The target is the RQC P-site tRNA stabilizing factor from the Terrabacteria group.

Target sequence: MRLDKFLKVSRIIKRRTIANQACDQGRVKINGRVAKAAAEVKAGDVLEIQFGDRVMRYQILQVVESPSKEQVSELYKVI

Starting nanobody, numbered sequentially along the chain: ELQLVESGGGLVQAGGSLTVSCAASGDISWFFSMGWSRQAPGKERELVAEIFFIGALDYADTVKGRFTISRDNAKNTLYLQMNSLKPEDTAMYYCAASLHDLGLSDADHWGQGTQVTVSG

Co-folded model of the target and the binder:
């Protein structure tokens, strides 16, 4: 699944335009590497998102194309 | 416990300008978004303007071209510059901050508001 789509369906960043701009600014990493919005993500990947001087870290638990509202909490965990 | 305190409200003539400010008790640079909502008497609270952590801006259609949101991270302060004010802009203006992308209606932190009254 594309990184920007995962951010949308997981509701971490619901607007793909915001997710794309965050990636363009170098604020998003997959497994420690700065990632483009089109990068592929899979279960077990670690996402890092920089919010100012803080970094939030997420472990991807599963990738679901059209998750239900209840499934969203099962897609990742904050680490 | 982040605290948000609005100031700068008051009475202004139609066509006039006013800047409202929101002072934060802590670092505002790491929020997903911050913004302004307003509530007129007898109406629901509505989003006015939002600034996202990436620098992107969003405005309600009713204020586009007249209002400008900005922030100064060094001062932990959010601003709303209001130009070409109309009596319809009369409302209590609230500062809000959100840690996640749920929209400002579900923001994590809210100020107490500052009254803006536009007489015409």
């Amino acid at each position: 699944m594309r990184l920007d789509k995962f951010l949308k369906v997981s509701r971490i960043i619901k607007r793909r335009t915001i997710a794309n701009q965050a990636c363009d600014q170098g604020r998003v990493k997959i497994n420690g590497r700065v990632a483009k919005a089109a990068a592929e993500v899979k279960a077990g990947d670690v996402l890092e998102i920089q919010f100012g001087d803080r970094v939030m870290r997420y472990q991807i638990l599963q990738v679901v194309e059209s998750p239900s509202k209840e499934q969203v909490s099962e897609l990742y965990k904050v680490i | 416990e982040l605290q948000l305190v609005e100031s700068g409200g008051g009475l202004v003539q139609a066509g006039g300008s006013l800047t409202v400010s929101c002072a934060a008790s802590g670092d505002i640079s790491w929020f997903f978004s911050m913004g302004w909502s307003r509530q007129a008497p007898g109406k629901e609270r509505e989003l006015v303007a939002e600034i996202f952590f990436i620098g992107a801006l969003d405005y309600a259609d009713t204020v586009k071209g007249r209002f400008t949101i900005s922030r100064d991270n060094a001062k932990n302060t959010l601003y709303l510059q209001m130009n070409s004010l109309k009596p319809e802009d009369t409302a209590m203006y609230y500062c809000a901050a959100s840690l996640h992308d749920l929209g400002l209606s579900d923001a994590d932190h809210w100020g107490q508001g500052t009254q803006v009254t536009v007489s015409g």

Every structure and effect described here comes from a computed prediction of the interface, not from measurement.

What does F53H do to a binder residue in CDR2 that rests against the target's I13, A22, R27 and F51?

It is predicted to weaken binding, so the starting design remains the incumbent, the best so far. The variant has no reliable placement on the target. Histidine is smaller and more polar than phenylalanine and probably suits this largely nonpolar patch less well.

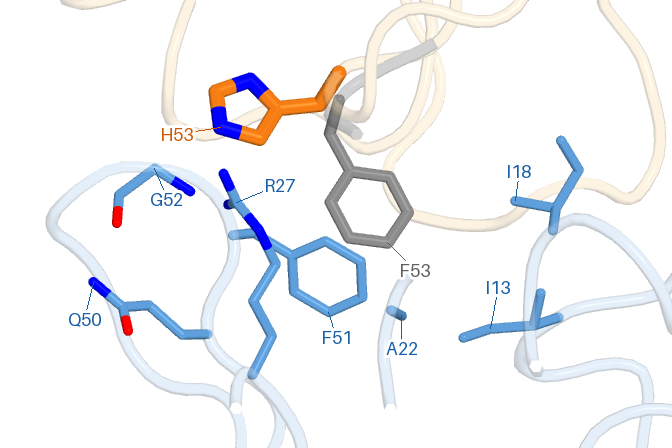
F53H, with the old side chain in gray, the new one in orange and target residues including I13, A22, R27 and F51 in blue. Dashes in these pictures mark polar contacts in a single prediction; the discussion ignores those that don't recur across predictions.

What about F53Y/L102W, which changes that same phenylalanine and a CDR3 leucine that grazes the target's K14?

Predicted binding is weaker, and neither replacement is kept. The binder's position is uncertain. Tyrosine's hydroxyl or tryptophan's bulk could be responsible, and this trial cannot separate them.

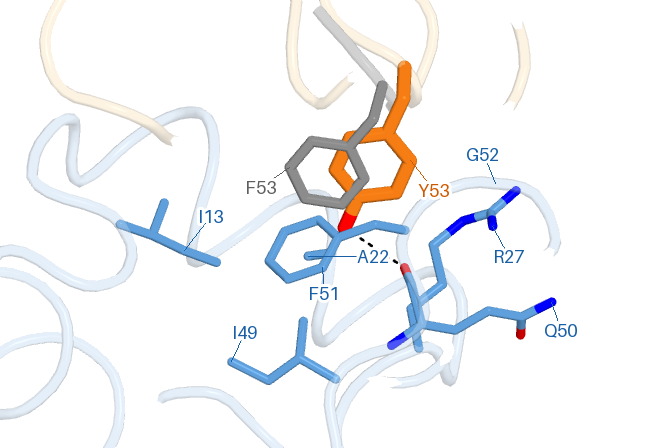
F53Y among target residues including I13, A22, R27 and F51.

Can leucine, in F53L, stand in for the ring that lies against the target's I13, A22, R27 and F51?

The replacement is predicted to weaken binding and is dropped. No dependable bound structure emerges. Since leucine is also hydrophobic, the size and flat shape of phenylalanine seem to matter as well as its oiliness.

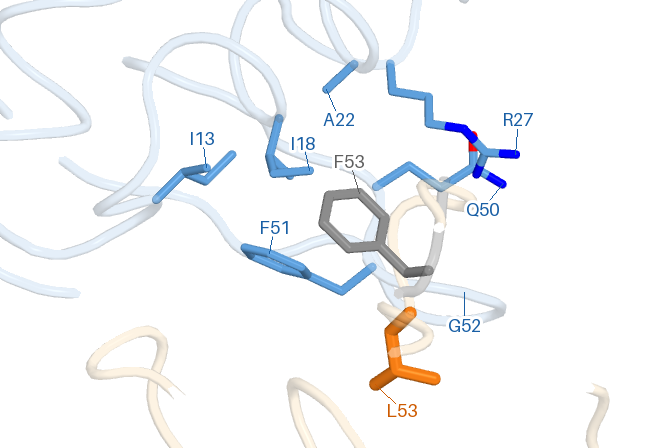
F53L with the target's I13, A22, R27, F51 and their neighbors.

How does S29N fare in CDR1, where the serine only brushes the target's F51, G52 and D53?

Predicted binding is much stronger, and this variant becomes the incumbent. The asparagine itself merely skims the target's F51 and G52, but contacts appear elsewhere. Binder F32 settles against target F51, binder F53 makes a backbone hydrogen bond to target R27, and binder D58 forms a salt bridge with target R15. The benefit may be indirect, through a loop shape that seats the whole binder better.

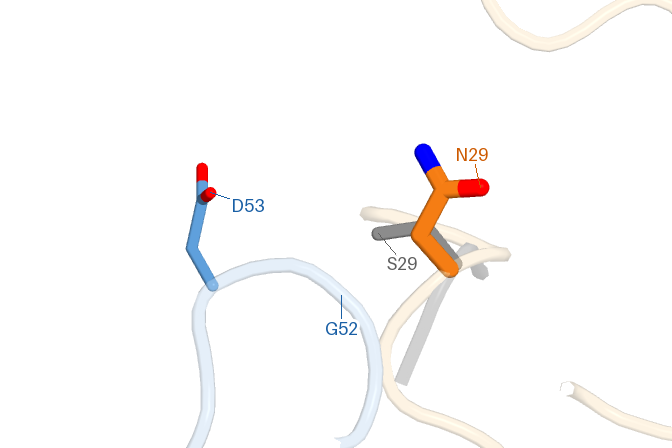
S29N beside the target's G52 and D53.

What does F53Y do alone, now that the phenylalanine meets the target's A22, R27, I49 and F51 and its backbone bonds to R27?

It is predicted to weaken binding greatly, and the incumbent stands. The variant cannot be placed with confidence. The only addition is a hydroxyl, which suggests that the patch lacks either room or a hydrogen-bond partner for a polar group at the ring's tip.

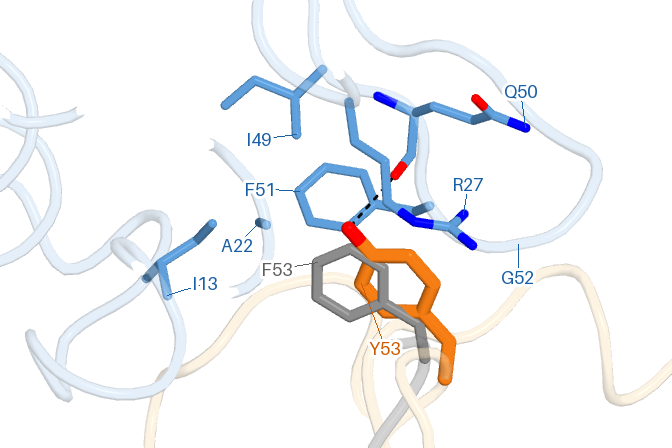
F53Y with target residues including A22, R27, I49 and F51.

What follows from F53A/D58R, which removes the ring from that patch and reverses the charge of the binder residue paired with the target's R15?

Predicted binding is far weaker, and the pair is discarded. There is no trustworthy structure to inspect. Alanine would leave the patch uncovered and arginine could repel the target's R15, so either or both may contribute.

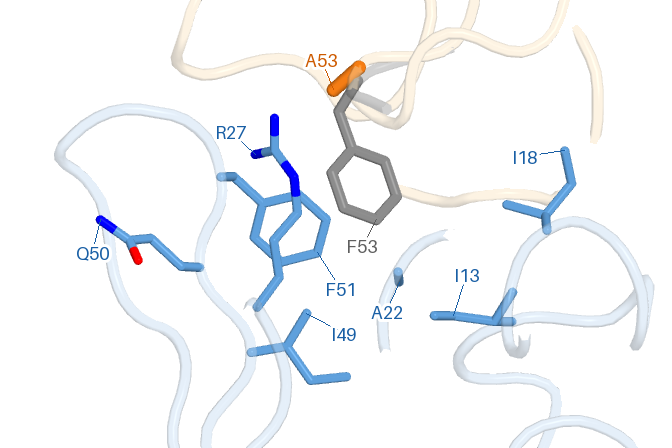
F53A laid onto the earlier design's pose, near the target's A22, R27, I49 and F51.

How does N29S/W30S compare, given that the asparagine skims the target's F51 and G52, while the tryptophan leans on target R54 and bonds to it through the backbone?

Predicted binding is essentially unchanged, so the incumbent keeps N29 and W30. In the variant, binder S29 hydrogen-bonds to target D53. Binder S30 retains both kinds of contact with target R54 and adds a hydrogen bond to its backbone, while binder F53 loses touch with target I49. The new polar bonds may offset whatever is lost, and the large ring at position 30 appears dispensable in this pairing.

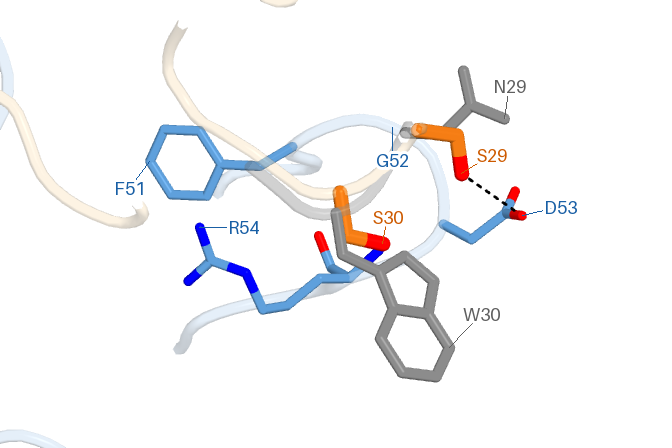
N29S/W30S alongside the target's F51, G52, D53 and R54.

Does L102I matter, at a binder position that makes only glancing contact with the target's K14?

Predicted binding stays about level, and the leucine is retained. Isoleucine touches the target's K14 just as lightly. Moving a branch in a side chain so little engaged probably changes little at the interface.

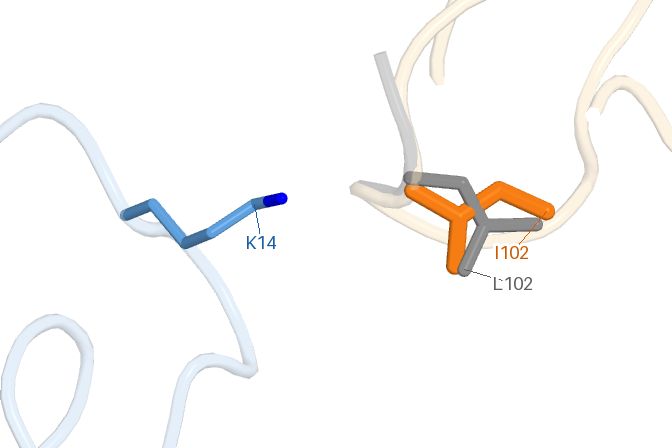
L102I next to the target's K14.

What happens with F32W, which enlarges a CDR1 ring lying against the target's I13 and F51?

It is predicted to weaken binding sharply and is not adopted. The complex has no convincing arrangement. Tryptophan is still aromatic, but its double ring may be too large for the space beside these hydrophobic residues.

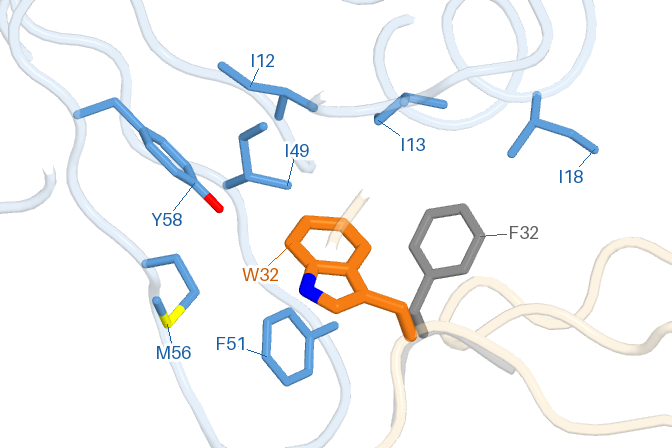
F32W amid target residues including I13, I18, I49 and F51.

What is the effect of D101S, at a CDR3 aspartate that lies against the target's K14, bonding to it through its own backbone and also to the lysine's backbone?

Predicted binding is much weaker, so the aspartate stays. Serine instead bonds to the backbone of target R11 and rests on target I13. Binder W30 and L102 gain contact with target D53 and K14, respectively, and binder F53 leaves target I49. The new contacts apparently cannot make up for the hydrogen bonds to K14, which may anchor CDR3 to this positively charged target loop.

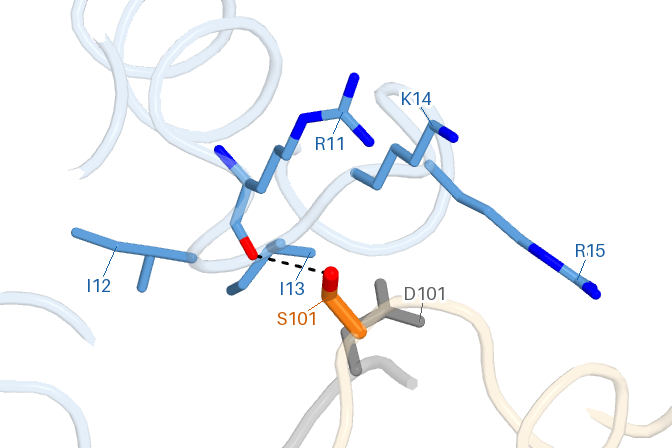
D101S with the target's R11, I12, I13, K14 and R15.

Can glutamines, in D58Q/D101Q, take over from the binder aspartates that engage the target's R15 and K14?

Together they are predicted to weaken binding greatly, and the incumbent is unchanged. Where the variant would sit is unclear. Glutamine is longer and uncharged, so it would forfeit the salt bridge and could misalign the hydrogen bonds, though each replacement's share is unknown.

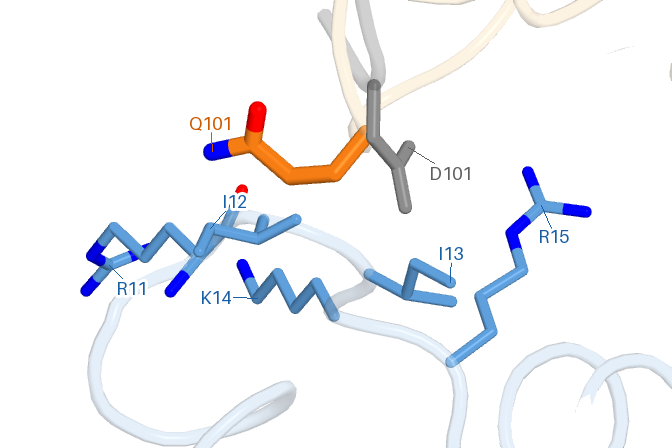
D101Q by the target segment from R11 to R15.

What comes of W30D/I54K, which puts charges in place of the tryptophan on the target's R54 and a CDR2 isoleucine on the target's I18, Q21, A22 and Q25?

Predicted binding is far weaker, and both replacements are set aside. No reliable structure shows why. Aspartate might seem a natural partner for the target's R54, while lysine would bring a charge to a partly nonpolar helix face, but neither is tested alone.

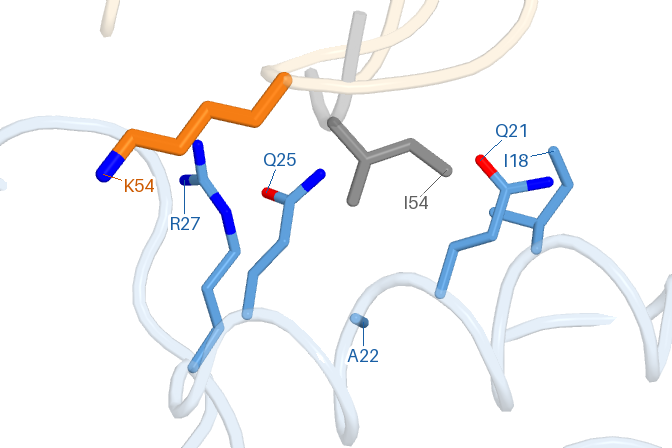
I54K laid onto the earlier design's pose, with the target's I18, Q21, A22, Q25 and R27.

And I54V, which trims a carbon from the isoleucine that covers the target's I18, Q21, A22 and Q25 and makes a backbone hydrogen bond to Q25?

This is predicted to strengthen binding, and V54 joins N29 in the incumbent. Valine keeps the hydrogen bond and the contacts with the target's Q21, A22 and Q25, though it no longer reaches I18 in this model. A smaller branched side chain may fit more comfortably against the helix, but no added contact accounts for the gain.

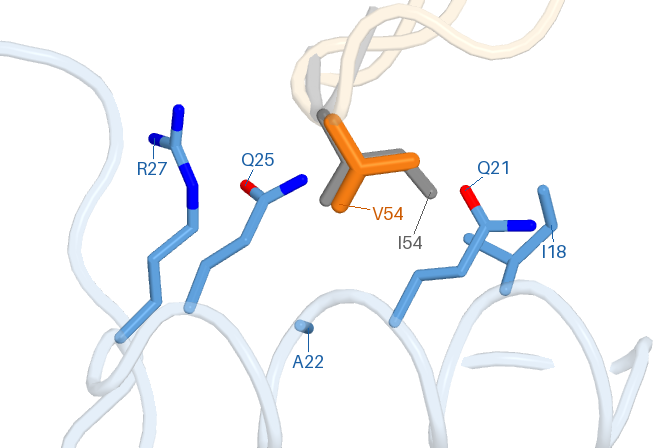
I54V facing the target's I18, Q21, A22, Q25 and R27.

How does the binder respond to D58W, at the CDR2 aspartate that forms a salt bridge with the target's R15?

Predicted binding is much weaker, and the replacement is dropped. The modelled placement is too uncertain to read. Tryptophan can stack against arginine in other settings, but here the lost charge, the added bulk or both probably outweigh that possibility.

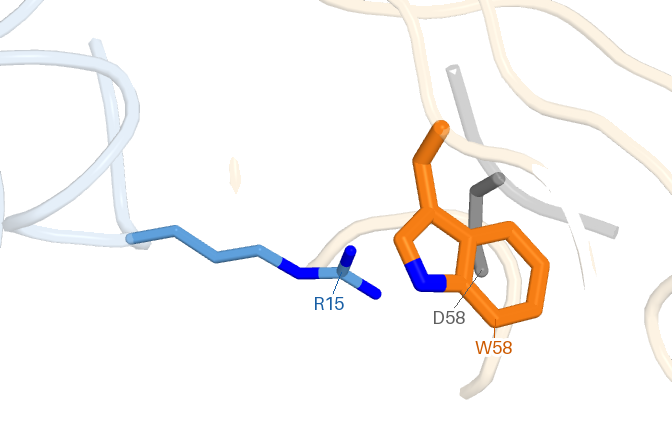
D58W near the target's R15.

What does L102R/L104F do in CDR3, where the first leucine grazes the target's K14 and the second has no lasting contact with the target?

The pair is predicted to strengthen binding, and both replacements pass into the incumbent. Binder R102 still only brushes target K14, and binder F104 finds no steady partner. Over in CDR1, however, N29 now lies against target G52 and hydrogen-bonds to target D53, including backbone to backbone, while binder F53 loses contact with target I49. An indirect shift in how the loops sit is plausible, and neither replacement can be credited alone.

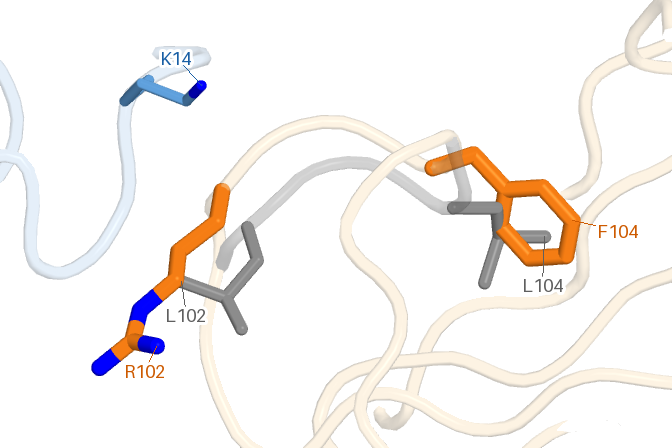
L102R/L104F with the target's K14.

What happens when N29L puts a nonpolar side chain of similar size where asparagine meets the target's G52 and D53 and hydrogen-bonds to D53?

Predicted binding is far weaker, so the asparagine remains. Leucine makes no consistent contact with the target. Binder W30 also parts from target D53, and binder L99 loses its contact and backbone bond with target R54, although binder D101 gains contact with target I13. Leucine's side chain cannot hydrogen-bond, which probably loosens this edge of the interface.

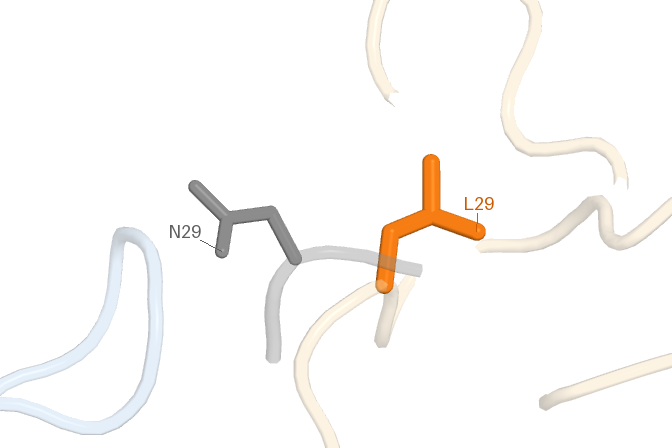
N29L with the old binder laid onto the new pose and no target residue near enough to be drawn.

Would N29S, which is shorter but still polar, serve in place of the asparagine against the target's G52 and D53?

It is predicted to weaken binding greatly and is not kept. Serine only skims the target's F51 and G52. Binder W30 and L99 no longer rest on target D53 and R54, respectively, and binder D101 loses the bond from its backbone to target K14. Polarity alone seems insufficient in this incumbent, where asparagine's reach and shape may steady several neighboring contacts.

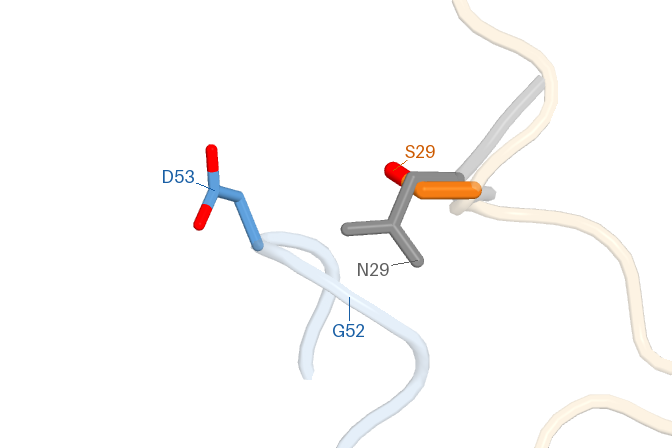
N29S next to the target's G52 and D53.

How does F53T fare, replacing the ring that sits on the target's I13, A22, R27 and F51, at a position whose backbone bonds to R27?

Predicted binding is much weaker, and the incumbent holds. No credible bound arrangement is found. Small, polar threonine presumably cannot cover the patch, in keeping with the other replacements at this position.

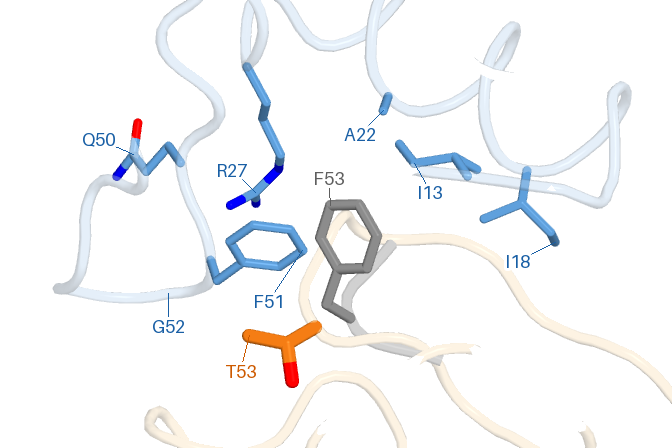
F53T among target residues including I13, A22, R27 and F51.

What about N29S/G103D, which changes both the asparagine bonded to the target's D53 and a CDR3 glycine in faint contact with the target's K14?

The pair is predicted to weaken binding and is not carried forward. Binder S29 makes a backbone-to-backbone hydrogen bond with target G52, while binder D103 hardly engages target K14 despite their opposite charges. Binder F53 and L99 no longer lie against target I13 and R54, respectively, and binder D101 loses its backbone bond to target K14. The setback is smaller than with N29S alone, so G103D may compensate in part, though its own contacts do not show how.

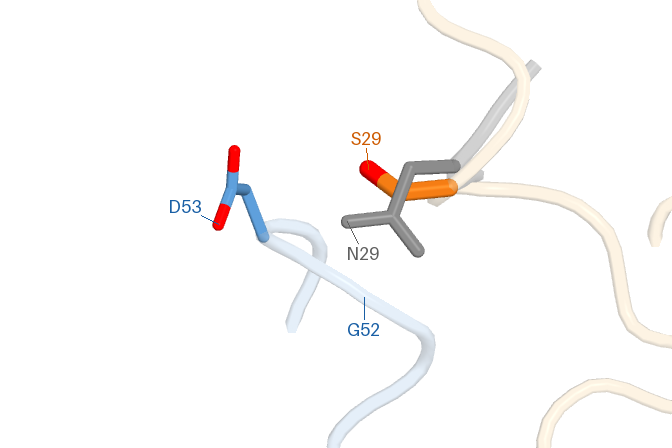
N29S shown with the target's G52 and D53.

The best design overall carries S29N/I54V/L102R/L104F. Its predicted binding is much stronger than that of the starting design, and its interface is modelled with confidence.

Its sequence is: ELQLVESGGGLVQAGGSLTVSCAASGDINWFFSMGWSRQAPGKERELVAEIFFVGALDYADTVKGRFTISRDNAKNTLYLQMNSLKPEDTAMYYCAASLHDRGFSDADHWGQGTQVTVSG

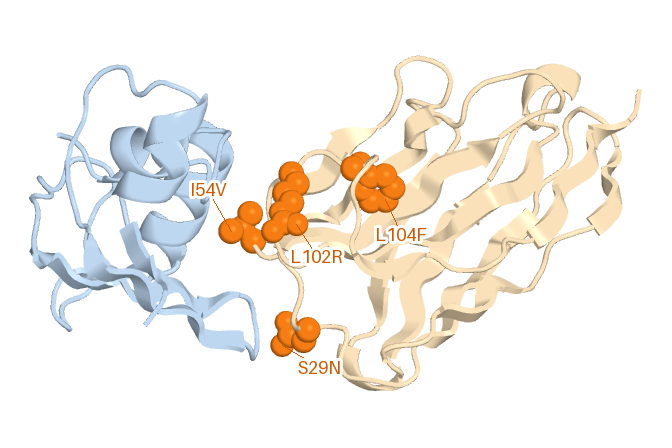
The whole final complex, with the target in pale blue, the binder in pale orange and the side chains that differ from the start as orange spheres.

What, then, does this target want from a binder?

The predictions favor a closely fitted hydrophobic center. Binder F53 covers the target's I13, A22, R27 and F51, and every alternative tried there fares worse, whether smaller, aliphatic or more polar. Binder F32 meets the target's I13, I18 and F51 and is preferred to tryptophan. At binder position 54, valine is favored over isoleucine against the target's helix, where the final model has it touching I18 as well as Q21, A22 and Q25. Binder F52 and L99 also make contact but are never varied.

Around that center, the predictions favor short polar side chains with specific partners: binder D58 for target R15, binder D101 for target K14, and binder N29 for target G52 and D53. Serine at binder position 29 keeps pace only when paired with W30S. At the binder's fringe, R102 and F104 are favored together despite little direct contact. The changes to avoid are replacing the binder's F53, enlarging its F32, giving up its aspartate at 58 or 101, and putting leucine at its position 29.